# Nanobody replacements against a Candidatus Kryptonia thioredoxin domain-containing protein

Target, possibly one domain of the protein: MKIQFLYFSDCPNHKKARENLLEAIEKARIKDYHIEEIEIKTEEEALKYKFPGSPTIRVNGVDVDPSYMDSGNYGMTCRIYKINGQFYGAPTVEMIKEALEDASFYEGIKEVGGCC

Starting nanobody, numbered sequentially along the chain: QVQLVETGGGLVQAGGSLRLSCAASGRISRIEVMAWFRQAPGTEREFVALITYNGGTDYADSVKGRFVISRDNDKNMAYLQMNSLKSEDTAIYYCGAVSLDGDYDEDDNKVKFYWGQGTQVTVSS

Co-folded model of the target and the binder:
């Protein structure tokens, strides 16, 4: 399982997001994973990584926010997450955990031949 | 630190249009998110629309396709173009903002918006 953690250091929220990611990994019981941390330092890097704002977490290339749609708006900016009518500066433990569990389920299907 | 002033409210007939403006000022380097919320009498403040510094937008389902949010980053302005207005759009409209150094709840990272004083929008049938 490949996890990308992208952030822009001027936004304070990457610290909480990192804590939430580690807690979500523990709660989802993910044992075989790799975290690539990528600090976005330039607008060119934001474009290269298709970075919509800080923090961004991807699991096997898929954004942890199931409502996320790539609109091409990349940049060195803070990202806001809308979850159950509330606004957060980082993905919640539950949002990340659900993304990890979904990724783990698909990997498990591949290993056992895809049945139930 | 951030002061927000809404303008452009007023009385409008159903089916009409109105454009709200929000000016942000203060001792802040950059406004990351500008948003519109509204509150009708006897209700909680509800989300209407937001726009990020890079131009990403989100809308409440009740206004999607009728309202358009935009911003001018150089002037620290946000605008809400409200079309096809309905009586249920009657409310006090508040501008909200999150700065680059924005306040977030320490426990759950919930955003603490800066708020304007609001502007009344009244849609007559």
């Amino acid at each position: 399982m490949k996890i990308q953690f992208l952030y822009f250091s001027d936004c304070p929220n990457h610290k909480k997001a990192r804590e939430n990611l580690l807690e979500a990994i523990e709660k989802a019981r993910i044992k075989d994973y790799h975290i690539e941390e990528i600090e976005i330092k330039t607008e060119e890097e934001a474009l290269k990584y298709k970075f919509p704002g800080s923090p961004t977490i991807r699991v096997n290339g898929v954004d942890v926010d199931p409502s996320y749609m790539d609109s091409g708006n990349y940049g060195m900016t803070c990202r806001i997450y809308k979850i159950n009518g509330q606004f957060y500066g980082a993905p919640t433990v539950e949002m990340i955990k659900e993304a990890l569990e979904d990724a783990s389920f698909y990997e498990g299907i591949k290993e056992v031949g895809g049945c139930c | 630190q951030v002061q927000l002033v809404e303008t452009g409210g007023g009385l409008v007939q159903a089916g009409g249009s109105l454009r709200l403006s929000c000016a942000a000022s203060g001792r802040i380097s950059r406004i990351e998110v500008m948003a519109w919320f509204r509150q009708a009498p006897g209700t909680e403040r509800e989300f209407v629309a937001l726009i990020t510094y890079n131009g990403g937008t989100d809308y409440a389902d009740s206004v999607k396709g009728r309202f358009v949010i935009s911003r001018d980053n150089d002037k620290n302005m946000a605008y809400l173009q409200m079309n096809s207005l309905k009586s249920e759009d009657t409310a006090i409209y508040y501008c909200g903002a999150v700065s680059l150094d924005g306040d977030y709840d320490e426990d759950d990272n919930k955003v603490k918006f800066y708020w304007g004083q609001g502007t009344q929008v009244t849609v007559s049938s």

All structures and outcomes here are computed, and none has been checked by experiment.

## K110V

What happens when CDR3's K110 becomes valine?

Prediction: Computed binding goes down. The lysine rests against target Q86 and Y88, while the mutant has no reliable placement. Valine may be too short to cover those strand residues.

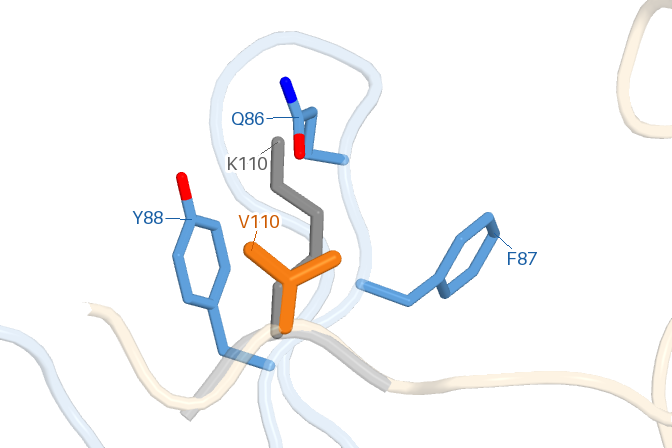
K110V beside target Q86, F87 and Y88, with the old side chain gray, the new one orange and the target blue. These views use one predicted model apiece and draw its polar contacts as dashes; some don't hold up in repeat predictions, and the text doesn't count them.

## K112Y

How does tyrosine fare at CDR3 position 112?

Prediction: The mutant is superior by the score and becomes the parent sequence. The contacts do not explain why. Neither side chain steadily touches the target, and the binder loses both Y104's hydrogen bond to target N13 and N109's packing against target G89.

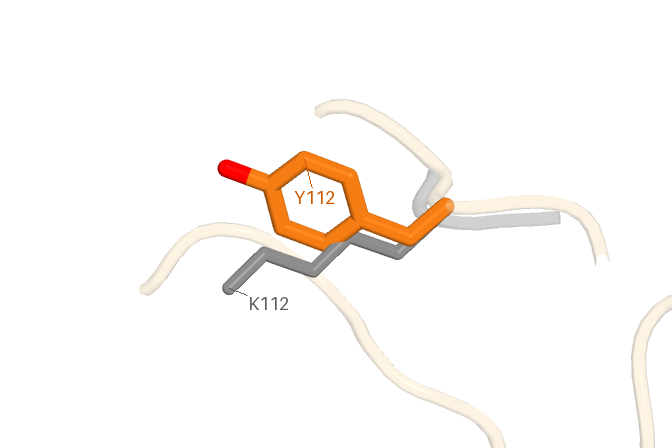
K112Y, with no target residue near enough to draw.

## V111P

What does proline do in place of CDR3's V111?

Prediction: The modelled interaction gets much weaker. Valine packs against target F87 and Y88, and its backbone hydrogen-bonds to that of F87. Proline lacks an amide hydrogen and restricts the backbone, which could spoil this pairing and explain why no convincing pose emerges.

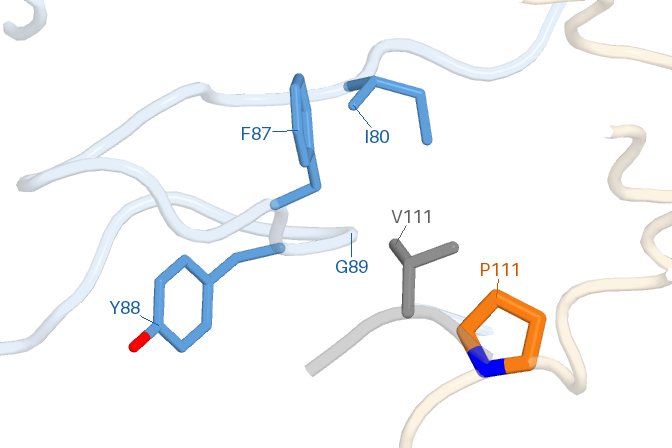
V111P laid onto the parent's pose, with target I80, F87, Y88 and G89.

## D108T

Does exchanging CDR3's D108 for threonine matter?

Prediction: Computed binding holds about level, and the parent sequence stays. Both residues only graze target Y88, so the charge appears dispensable.

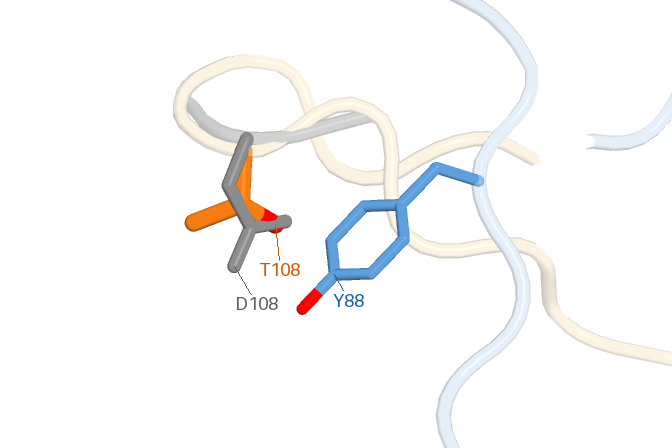
D108T beside target Y88.

## D108E

What about glutamate at the same position?

Prediction: The predicted effect is negative. Contact with target Y88 remains marginal. Binder Y104 regains its hydrogen bond to target N13, but binder K110 loses one to target Q86. The longer side chain may unsettle the loop.

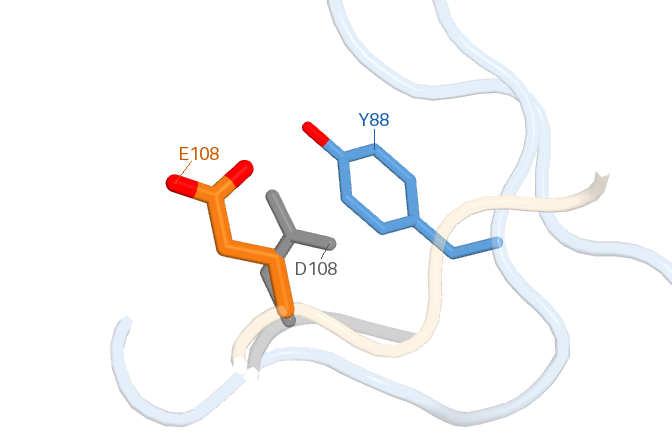
D108E beside target Y88.

## F113V

What follows when CDR3's F113 becomes valine?

Prediction: Computed binding falls sharply, with no dependable pose. F113 packs against target F87, as do binder F37, F47, L50 and V111. The smaller valine probably leaves a gap in this hydrophobic cluster.

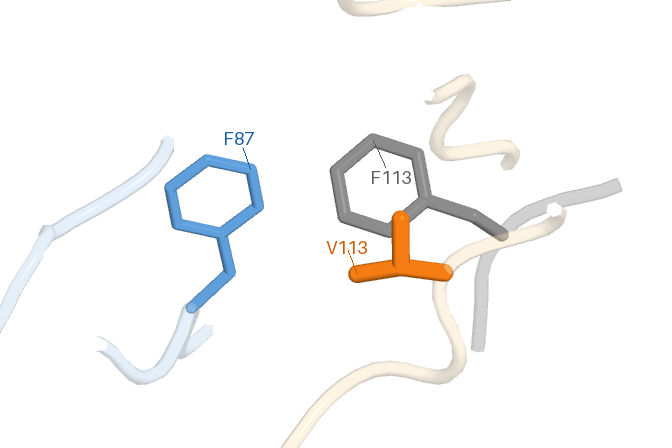
F113V beside target F87.

## V111R

How does arginine compare with the binder's V111?

Prediction: It is far inferior by the score, and the complex becomes uncertain. Valine fits against target F87 and Y88, where a long, charged side chain is probably hard to accommodate without disturbing the backbone pairing.

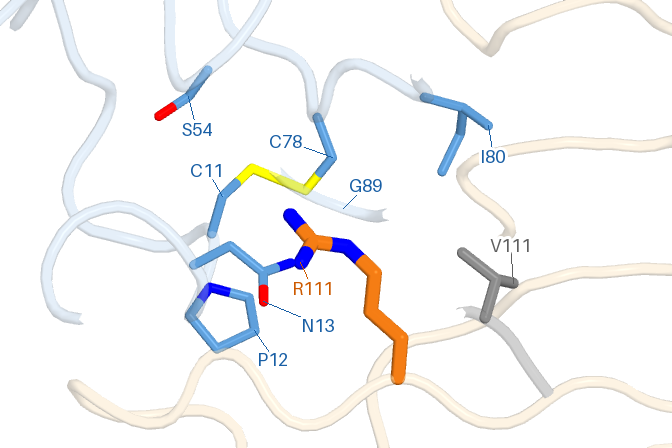
V111R laid onto the parent's pose, with target residues including N13, C78, I80 and G89.

## Y53H

What does histidine do in place of CDR2's Y53?

Prediction: The modelled interaction gets weaker. Either ring only brushes target T77, so the contacts offer no clear explanation.

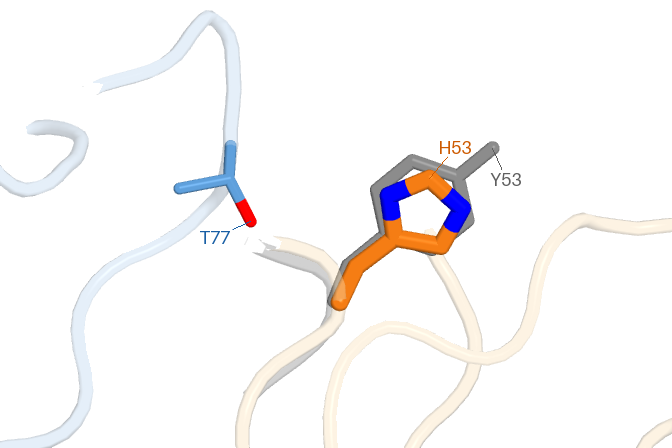
Y53H beside target T77.

## E106Q

What comes of changing CDR3's E106 to glutamine?

Prediction: The effect is roughly neutral, and the replacement is not kept. Both side chains scarcely reach target K16, suggesting that the opposite charges contribute little here.

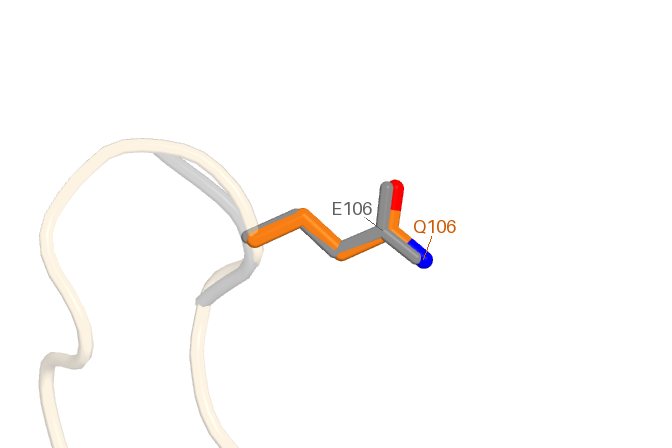
E106Q, with no target residue in drawing range.

## N109D

How does aspartate fare at CDR3 position 109?

Prediction: The predicted effect is strongly negative. Asparagine packs against target K16 and A90 and shares a backbone hydrogen bond with target G89, whereas the mutant cannot be placed with confidence. Despite the nearby lysine, a carboxylate may be costly to bury here.

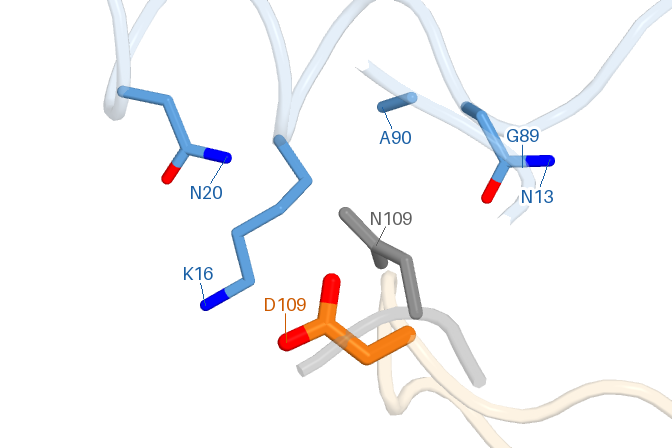
N109D laid onto the parent's pose, with target N13, K16, N20, G89 and A90.

## I28T

Does threonine at CDR1 position 28 make a difference?

Prediction: Computed binding is essentially unchanged, so isoleucine stays. Neither residue makes lasting contact with the target.

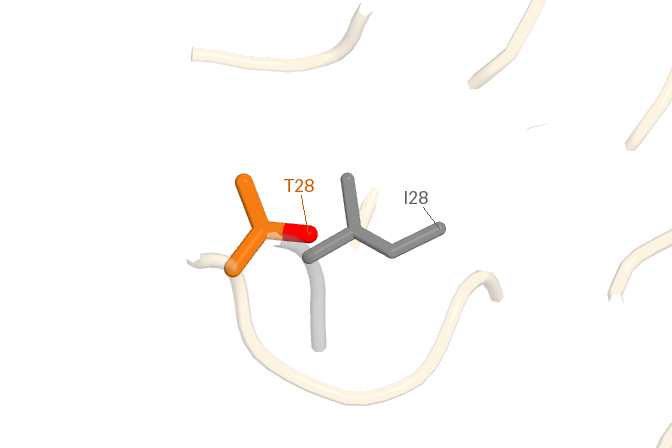
I28T, with no target residue close enough to show.

## D108W

What happens with tryptophan in place of the binder's D108?

Prediction: The modelled interaction weakens greatly. Aspartate hardly touches target Y88, yet the mutant has no trustworthy pose. Together with the threonine and glutamate results, this suggests that the loop prefers a short side chain here.

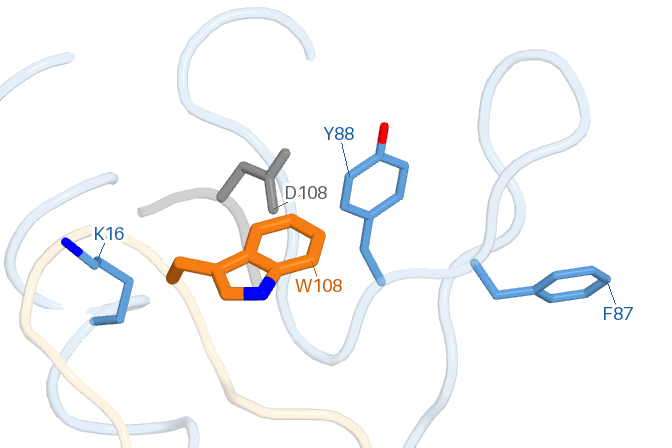
D108W laid onto the parent's pose, with target K16, F87 and Y88.

## G56A, S99P and D108T

How do G56A in CDR2 and S99P and D108T in CDR3 act together?

Prediction: Computed binding goes up, and all three enter the parent sequence. A56 packs against target N73, which glycine only skimmed, and binder N109 recovers its packing against target G89. Position 99 still has no steady target contact, though proline might stiffen the loop. Position 108 still just grazes target Y88, and D108T alone made little difference earlier. No single replacement can be credited.

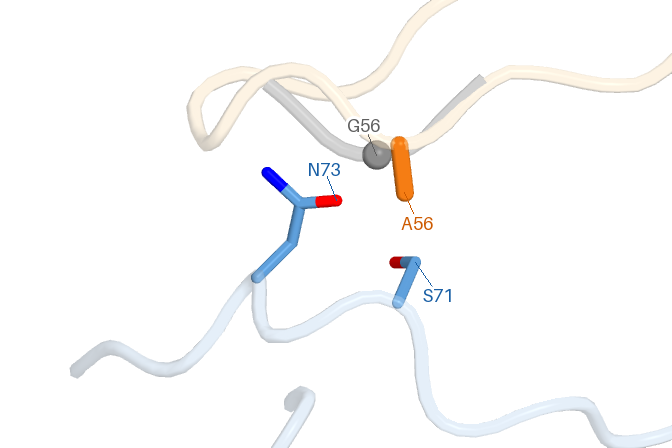
G56A beside target S71 and N73.

## F113V in the current parent sequence

What does F113V do in this background?

Prediction: The mutant is far inferior by the score. Phenylalanine still lies against target F87, and valine again yields no reliable pose, supporting a need for bulk here.

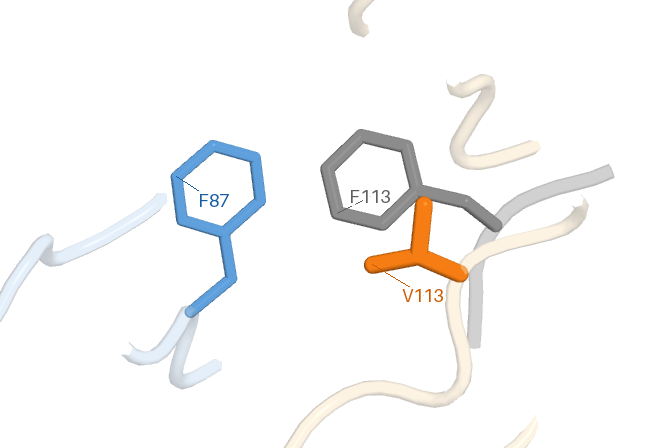
F113V next to target F87.

## G55A, Y104F and V111A

What is the joint effect of G55A in CDR2 with Y104F and V111A in CDR3?

Prediction: The modelled interaction gets weaker. Position 55 stays barely in reach of target N73. F104 keeps tyrosine's contacts with target N13 and G89 but trades P12 for I80. A111 retains the backbone bond and packing with target F87 but loses Y88. That reduced coverage may contribute, though the replacements cannot be judged separately.

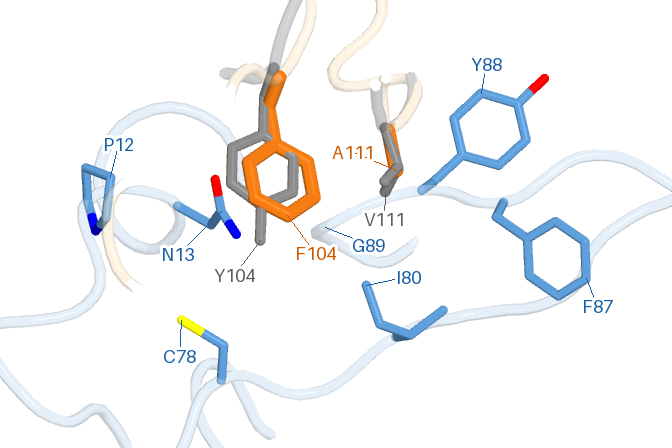
Y104F and V111A with target residues including P12, N13, I80, F87 and Y88.

## N109D in the current parent sequence

How does N109D behave in this background?

Prediction: Computed binding drops steeply, leaving no convincing pose. Here asparagine hydrogen-bonds to target N13, packs against target N13, K16 and G89, and keeps its backbone bond with G89. Aspartate brings a charge and lacks the side-chain hydrogen-bond donor, either of which could upset this close fit.

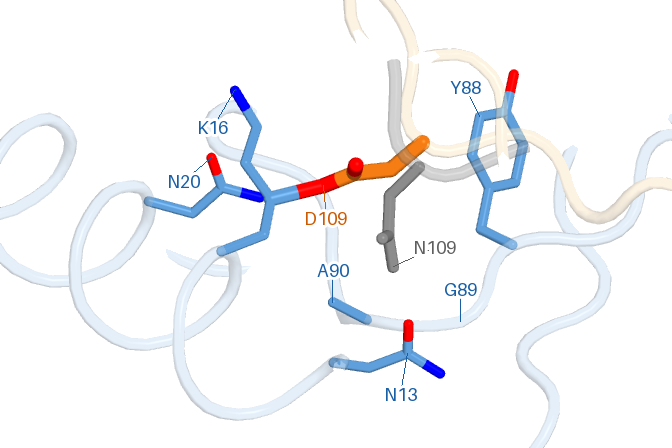
N109D with target N13, K16, N20, Y88, G89 and A90.

## V33T

What happens when CDR1's V33 becomes threonine?

Prediction: The predicted effect is positive, and T33 joins the parent sequence. Both residues pack against target I80. Threonine preserves the branched shape and adds a hydroxyl, but no new contact accounts for the gain.

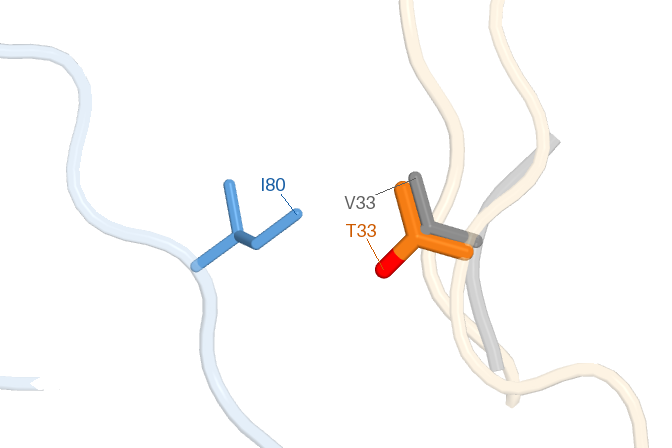
V33T beside target I80.

## L100S

What does serine do in place of CDR3's L100?

Prediction: The modelled interaction gets far weaker. Leucine packs against target D10, while serine only brushes target P12 and C78. Binder V98 gains contact with target I80, but this apparently cannot make up for leucine's lost bulk.

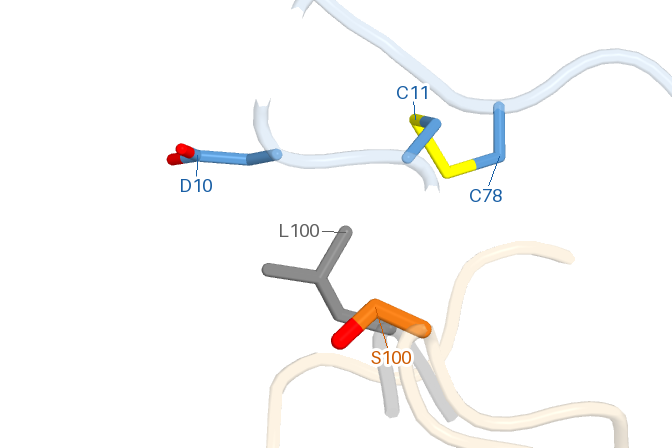
L100S with target D10, C11 and C78.

## The resulting design

The best design carries V33T, G56A, S99P, D108T and K112Y. It is far superior to the start by the score, and its predicted interface is moderately confident.

Final sequence: QVQLVETGGGLVQAGGSLRLSCAASGRISRIETMAWFRQAPGTEREFVALITYNGATDYADSVKGRFVISRDNDKNMAYLQMNSLKSEDTAIYYCGAVPLDGDYDEDTNKVYFYWGQGTQVTVSS

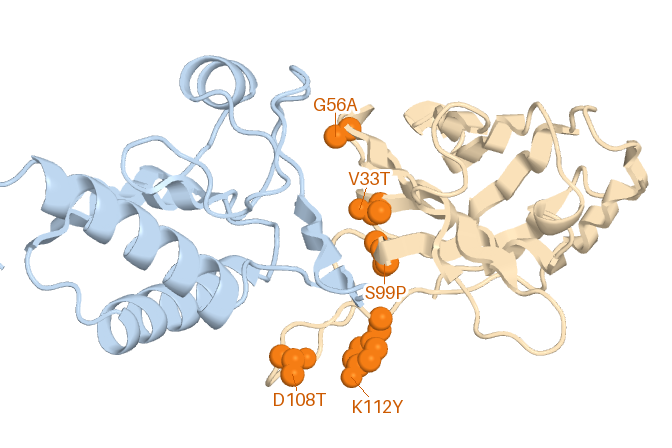
The final complex, with the target pale blue, the binder pale orange and the changed side chains as orange spheres.

## What this target wants from a binder

The predictions favor a hydrophobic cluster around target F87, built from binder F37, F47, L50, V111 and a large ring at 113. They also favor backbone pairing of binder N109 and V111 with target G89 and F87. Position 109 suits a neutral amide, 110 a long side chain over target Q86 and Y88, and 111 a compact hydrophobic one. Leucine suits position 100 against target D10, and threonine suits 33 against target I80.

Other modelled contacts are not tested individually. Binder R30, E32 and N54 hydrogen-bond to target loop residues, including N73 and M76 to C78. Binder D58 forms a salt bridge with target K82, and binder Y104 and A56 pack against target P12 and N73, respectively.

On the binder, the predictions argue against shortening 100, 110 or 113, placing proline or arginine at 111, aspartate at 109 or histidine at 53, and enlarging 108. They favor tyrosine at 112 even without steady target contact, so positions outside the interface also deserve attention.